# A nanobody against a Cap12/Pycsar TIR domain protein

The surface this nanobody covers is a loop and its neighbouring helices, where a few hydrophobic side chains lie among many charged and polar ones. It belongs to a CD-NTase-associated protein 12/Pycsar effector TIR domain-containing protein from Candidatus Curtissbacteria.

Target sequence: MIYITSTIHHSWNRKFNAKLCEALEKRGIKVYLPQRDTIQDKKIIFKQNHRVISRVKAVLAIAINESPNWGVEIGFSYGIGKKVIALTQARHEIPLMAKSMFSEVLEVKDPNNIKEYIDRLVKIIPQDN

Starting nanobody: DVQLVESGGGSVQAGGSLRLSCAASGRTSSMNYMAWFRQAPGKEREFVVAINMRRGMISYADSVKGRFTISVDNAKDTVYLQMNSLKPEDTAVYYCAAFKFDPETGKAKDYWGLGTQVTVSS

Modelled complex:
Amino acid sequence: MIYITSTIHHSWNRKFNAKLCEALEKRGIKVYLPQRDTIQDKKIIFKQNHRVISRVKAVLAIAINESPNWGVEIGFSYGIGKKVIALTQARHEIPLMAKSMFSEVLEVKDPNNIKEYIDRLVKIIPQDN
Amino acid sequence: DVQLVESGGGSVQAGGSLRLSCAASGRTSSMNYMAWFRQAPGKEREFVVAINMRRGMISYADSVKGRFTISVDNAKDTVYLQMNSLKPEDTAVYYCAAFKFDPETGKAKDYWGLGTQVTVSS
Repeated sequence: MIYITSTIHHSWNRKFNAKLCEALEKRGIKVYLPQRDTIQDKKIIFKQNHRVISRVKAVLAIAINESPNWGVEIGFSYGIGKKVIALTQARHEIPLMAKSMFSEVLEVKDPNNIKEYIDRLVKIIPQDN
Repeated sequence: DVQLVESGGGSVQAGGSLRLSCAASGRTSSMNYMAWFRQAPGKEREFVVAINMRRGMISYADSVKGRFTISVDNAKDTVYLQMNSLKPEDTAVYYCAAFKFDPETGKAKDYWGLGTQVTVSS
């Protein structure tokens, strides 16, 4: 199972995160998507997400329209020894501290064209057998 | 549009048990979460328990863990809350809630029942 960290403050990210999750699940990847899979109660959001990040094989970071919470989740994931994989449109624009925490970076020209890169993305995601 | 109707509330002495039911007008299996919340007079509504319908994962509030159990009967589109070892501080209106994720918008829509009263006497 992988955890997707991405902002939900932009409508593009909310929609993109859902489409990418669906594409990964169609390839047999178990995905935790916080906007879908976390109960949206302010008092328990952190506890749920923190517990899941502690148990996943890897974290997939959407390095597009980044938010402060995106950076926090990457830092936490790296700090507890989780593999962090990034999807970006512009590798050179990723903040150095976050970029230094990524074990893999997939740079794509058009993030909306999921069909073009989904095979490459699946190859870099750790799998259980 | 989904409607949720709670039942099974009432009065009980401390240490007693109650079973709440929530009948859904739509299919419970189509929801991402089913949950129970509660609100005591003069307090904010608080989370009690939820079940993730895709994964079966259950999350309890610390105050009810080990005493309350959520279950779902998808054939009857009904969610249950078994409440054991009830305490006076469990006195509240209990609300059933359902959450459905819309992948086209990337947002969840929530549905709420009108609530059922639970009163626990010393």

Every structure and change in binding described here is computed rather than measured. Residues are numbered sequentially along each chain, not by an antibody scheme. Each design makes substitutions in the baseline, the best binder so far, and is compared with it.

## The target's central loop and its surroundings

Is the design with Y33N in CDR1 and G106L and A108Q in CDR3 the better binder?

Prediction: Yes, it is better, and it becomes the baseline. Binder Asn33 keeps the tyrosine's hydrogen bond to the backbone of target Asp37 and adds one to Gln48. Leu106 trades the glycine's backbone bond with target Gln35 for packing against Arg14 and Lys15. Where alanine had no steady partner, Gln108 hydrogen-bonds to the target backbone at Gln35, Arg36 and Thr38. Amides suit exposed backbone, but the pose also shifts, and no single substitution can take the credit.

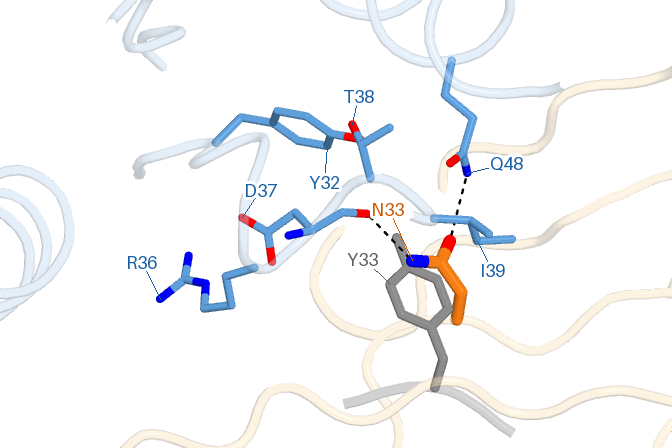
Y33N beside target Asp37, Ile39 and Gln48, with the old side chain gray, the new one orange and target residues blue. These views use one predicted model apiece and draw its polar contacts as dashes; the discussion ignores those that don't recur across predictions.

How do R54E in CDR2 and F101G and L106V in CDR3 affect affinity?

Prediction: Affinity decreases sharply. In the baseline, these binder positions rest against target Arg14, Lys15, Gln35 and Arg36. The new design cannot be placed reliably, so harm from reversing a charge and shrinking two side chains is only an inference.

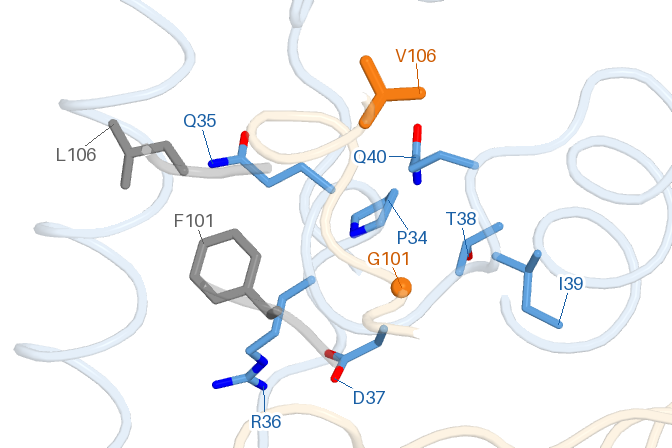
F101G and L106V laid onto the baseline's pose, near target Gln35 and Arg36.

If F99M goes into CDR3, is the complex more or less stable?

Prediction: Less stable. Methionine touches target Ile39 as phenylalanine does, but binder Asn33 loses its bond to target Gln48. A flexible chain may support this area less well than a rigid ring.

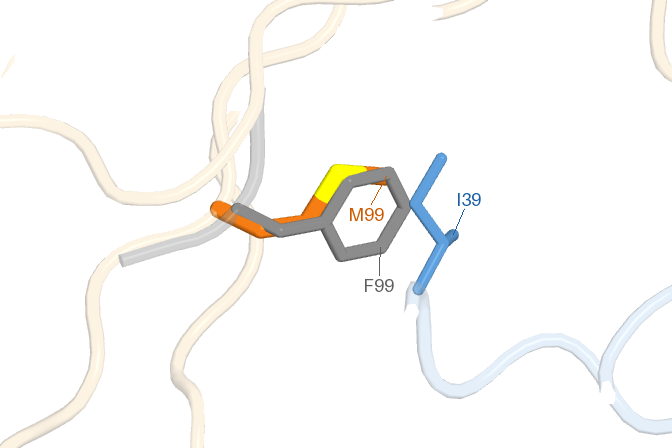
F99M beside target Ile39.

What does A35N in CDR1 mean for binding?

Prediction: Greatly reduced binding. Binder Ala35 only grazes target Ile39, and with asparagine no dependable arrangement of the complex emerges. A larger, polar group may fit poorly beside that hydrophobic side chain.

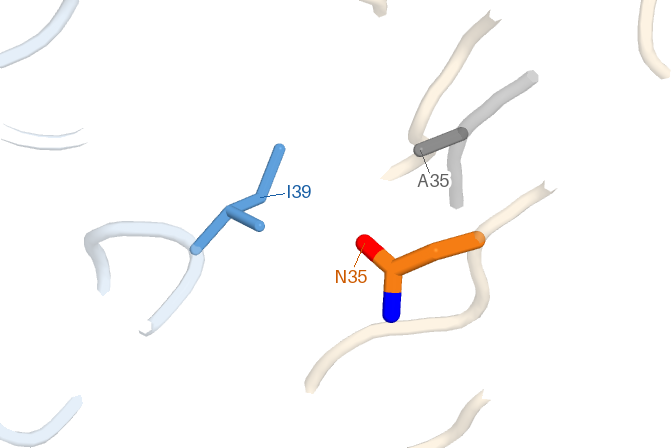
A35N beside target Ile39.

## CDR2 and CDR3, from target Tyr32 to Ile39

Might the design with R55Y in CDR2 bind more poorly?

Prediction: No, it should bind better, and R55Y joins the baseline. Tyrosine keeps the arginine's contacts with target Met1 and Lys30 and its hydrogen bond to the Val31 backbone, while adding packing against Val31 and Tyr32. A salt bridge to target Glu25 goes, but so does a like-charge encounter with Arg36. Broader packing and less repulsion plausibly explain the gain. Binder Arg54 also moves its salt bridge from target Glu25 to Asp37.

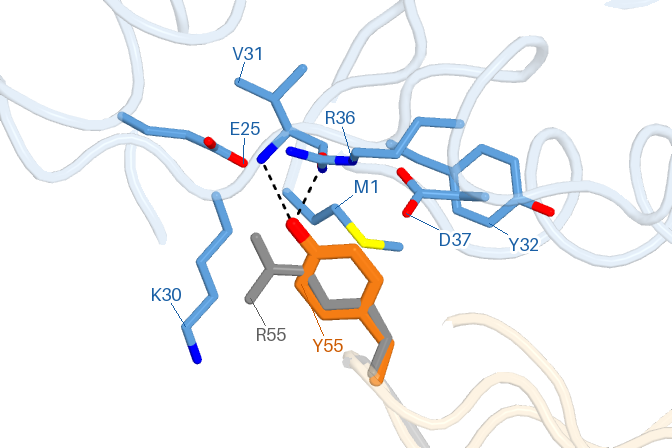
R55Y among target Met1, Lys30, Val31 and Tyr32.

How does the design with F99L fare against the baseline?

Prediction: It fares far worse. Leucine still meets target Ile39, but binder Asn33 loses target Gln48 and binder Ser59 loses target Lys47. As with methionine, hydrophobic character alone seems unable to replace the ring's shape.

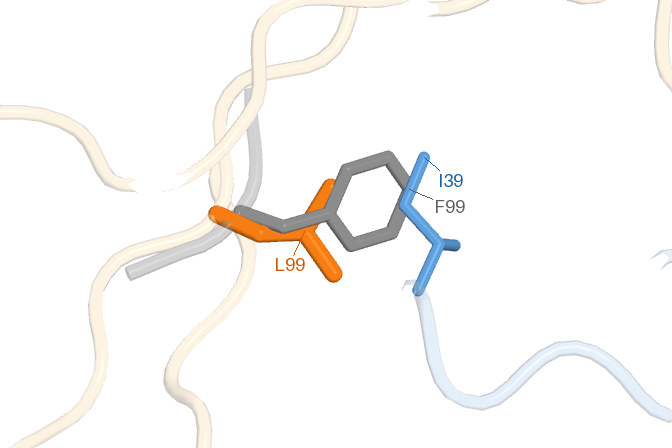
F99L beside target Ile39.

Is the design with Y55E, F101Y and L106R the better binder?

Prediction: No, it is far worse. Binder Glu55 forms a salt bridge with target Lys30 but gives up the tyrosine's hold on Val31 and Tyr32. Binder Tyr101 adds a hydrogen bond to target Gln35, while Arg106 brings positive charge against target Arg14 and Lys15. Either lost packing or repulsion could outweigh the new bonds.

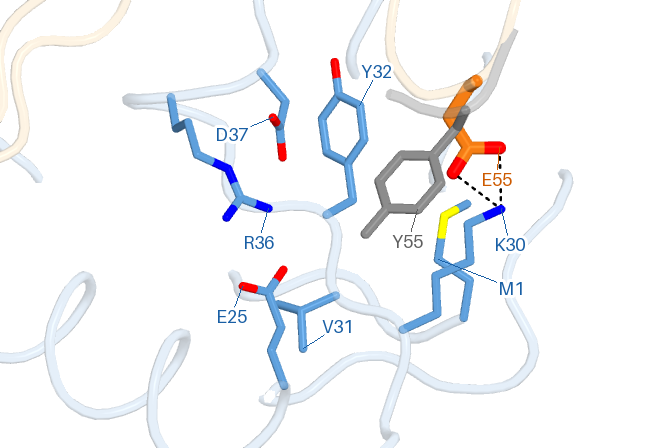
Y55E among target Met1, Lys30, Val31 and Tyr32.

What effect does Y55L have on affinity?

Prediction: Affinity decreases. Leucine retains target Met1 and Tyr32 but loses Lys30 and Val31, including the backbone hydrogen bond. It is smaller than tyrosine and has no hydroxyl, which probably leaves this patch less well covered.

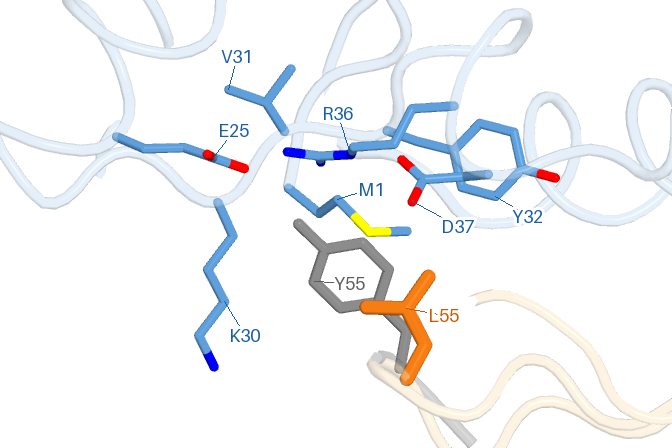
Y55L among target Met1, Lys30, Val31 and Tyr32.

With I58V and S59A in CDR2 and F101L in CDR3, is the complex more or less stable?

Prediction: Less stable. Binder Val58 keeps the backbone bond to target Arg51, and Ala59 touches target Gln48 as well as Lys47. Leu101 exchanges the phenylalanine's contact with target Gln35 for Gln40, and binder Gln108 loses two backbone partners, target Gln35 and Arg36. A looser hold on the loop may be the cause, though no substitution is isolated.

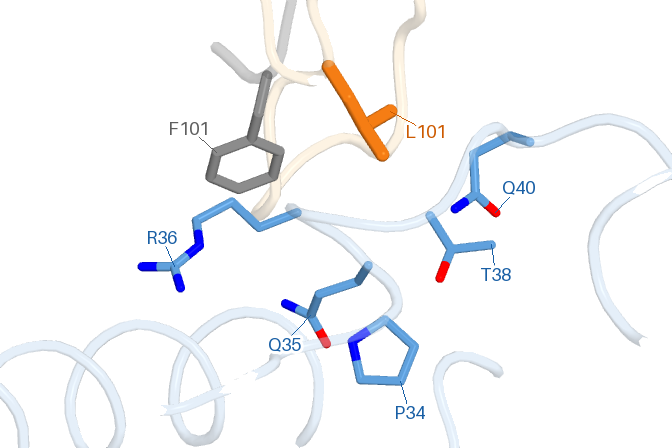
F101L near target Gln35, Arg36 and Gln40.

## Around target Arg36 and Asp37

What is the consequence of N33L, R54S and L106S for binding?

Prediction: Reduced binding. Binder Leu33 lies against target Asp37 and Ile39, but its side chain cannot make asparagine's hydrogen bonds. Ser54 loses the salt bridge to target Asp37, and Ser106 gives up target Lys15 while gaining a backbone bond to Gln35. The lost polar contacts around Asp37 may contribute.

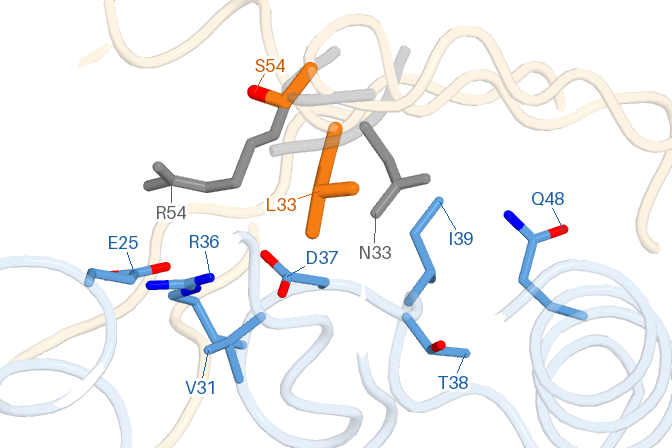
N33L and R54S near target Arg36, Asp37, Ile39 and Gln48.

Might the design with R54S alone bind more poorly?

Prediction: Yes, much poorer binding is expected. Arginine lies along target Arg36 and pairs with Asp37, whereas serine only brushes Lys30. Arginine's reach and salt bridge apparently outweigh the nearby like charge. The contacts do not explain why the preceding design, which includes R54S, suffers less.

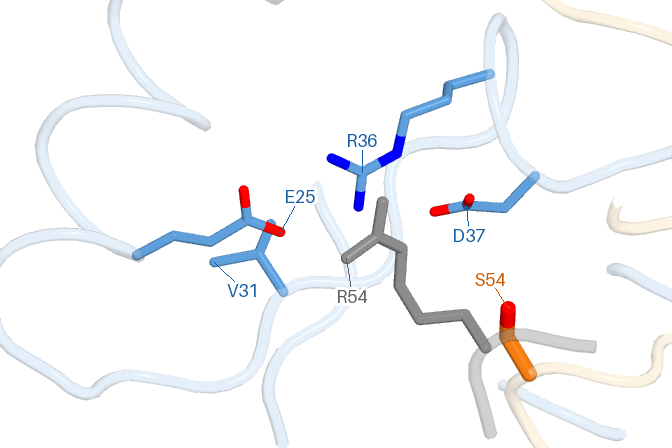
R54S near target Glu25, Arg36 and Asp37.

How does the design with R54Y compare with the baseline?

Prediction: It fares far worse. Tyrosine settles against target Lys30 in place of Arg36 and Asp37. Binder Tyr55 gains hydrogen bonds to those two residues, but binder Asn33 and Gln108 each lose one. Bulk seems a poor replacement for arginine's charge.

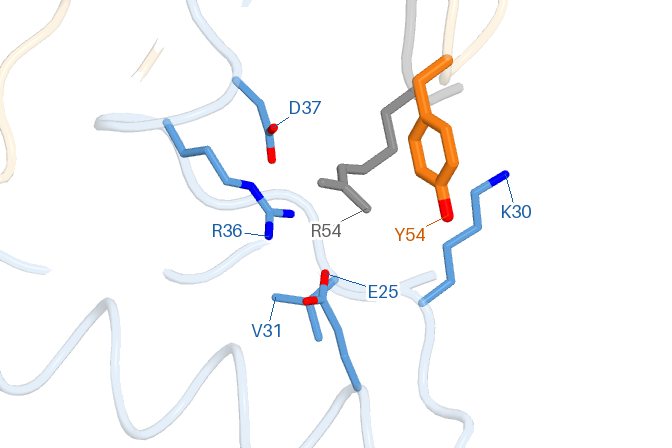
R54Y near target Lys30, Arg36 and Asp37.

Is the design with N33T, R54Q and Y55M the better binder?

Prediction: No, it is worse. Binder Thr33 keeps the bond to the target's Asp37 backbone but not to Gln48, and Gln54 finds no lasting partner. Met55 covers target Met1, Val31 and Tyr32 without tyrosine's hydrogen bond. Each substitution removes a polar interaction, so all may share the cost.

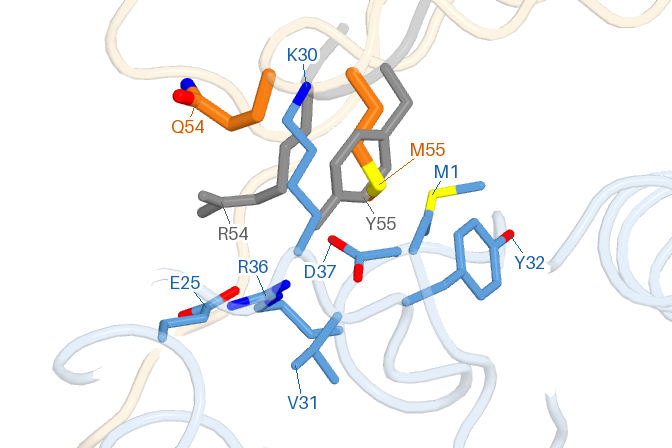
Y55M and R54Q near target Val31, Tyr32, Arg36 and Asp37.

## The loop and its flanking helices

How do Y55N, F99A and L106I affect affinity?

Prediction: Affinity decreases greatly. Binder Asn55 scarcely reaches target Met1 and Tyr32, and Ala99 loses target Ile39. Ile106 preserves leucine's contacts with target Arg14 and Lys15, so removing the two aromatic rings is the likelier cause.

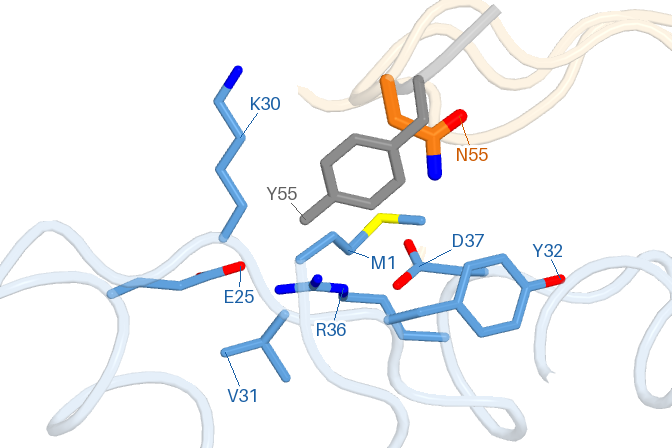
Y55N near target Met1, Val31 and Tyr32.

If F99Y, F101D and Q108H go into CDR3, is the complex more or less stable?

Prediction: Much less stable. Binder Tyr99 still meets target Ile39, but Asp101 only skims the loop where phenylalanine rests against target Gln35 and Arg36. His108 keeps target Gln40 and loses all of glutamine's backbone bonds. These losses could account for the result, leaving the effect of F99Y unknown.

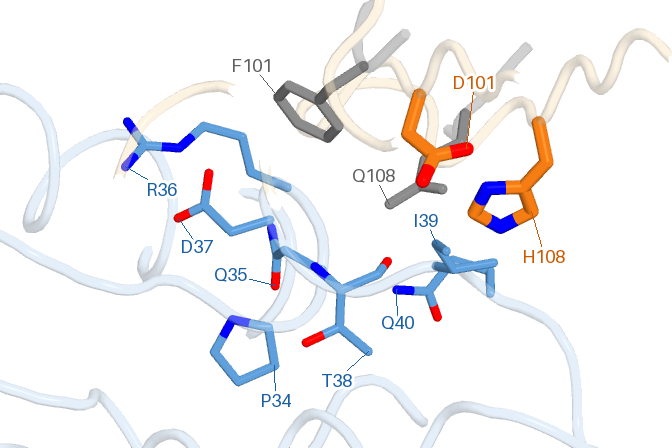
Q108H and F101D along target Gln35, Arg36, Thr38 and Gln40.

What does I58E in CDR2 mean for binding?

Prediction: Essentially unaltered binding, and the baseline keeps Ile58. Both residues hydrogen-bond to target Arg51 through their own backbone, which may be why this change of side chain matters little.

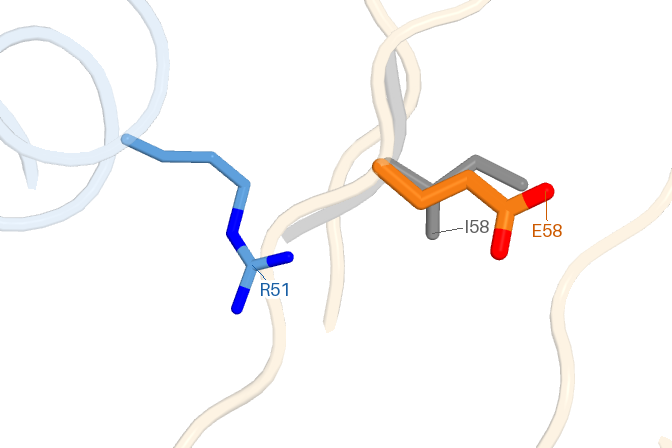
I58E beside target Arg51.

## The whole interface

The best design carries Y33N, R55Y, G106L and A108Q. It is predicted to bind far better than the starting nanobody, and its interface is modelled with confidence.

Its sequence: DVQLVESGGGSVQAGGSLRLSCAASGRTSSMNNMAWFRQAPGKEREFVVAINMRYGMISYADSVKGRFTISVDNAKDTVYLQMNSLKPEDTAVYYCAAFKFDPETLKQKDYWGLGTQVTVSS

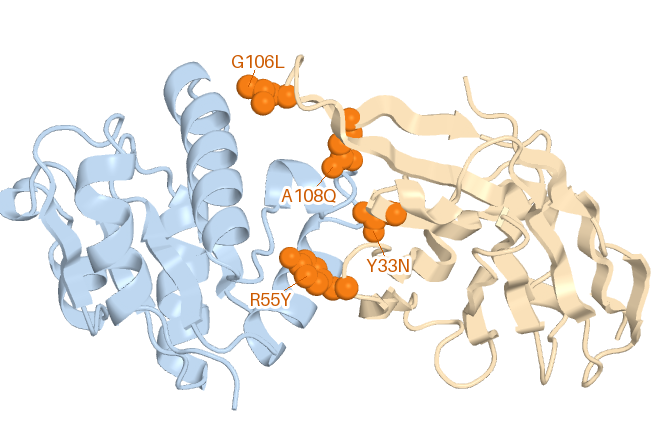
The whole final complex, with the target pale blue, the binder pale orange and side chains that differ from the start as orange spheres.

What does this target want from a binder?

The predictions favor a mix of hydrogen bonds and close packing along the target from Gln35 to Gln40. Binder Asn33 and Gln108 bond to its backbone, Phe99 covers target Ile39, and Phe101 rests on target Gln35 and Arg36. Nearby, binder Leu106 reaches target Arg14 and Lys15. Support for binder positions 33, 101, 106 and 108 comes only from combined substitutions.

Single substitutions give firmer guidance. At binder position 55 the predictions favor tyrosine, which both packs and hydrogen-bonds around target Val31. At 54 they favor a long, positive arginine within reach of target Asp37, at 99 phenylalanine over methionine or leucine, and at 35 a small alanine over asparagine. Position 58 tolerates glutamate without benefit. They argue against shrinking the aromatic side chains, removing the charge at 54, or accepting a new salt bridge at the expense of established packing and backbone bonds.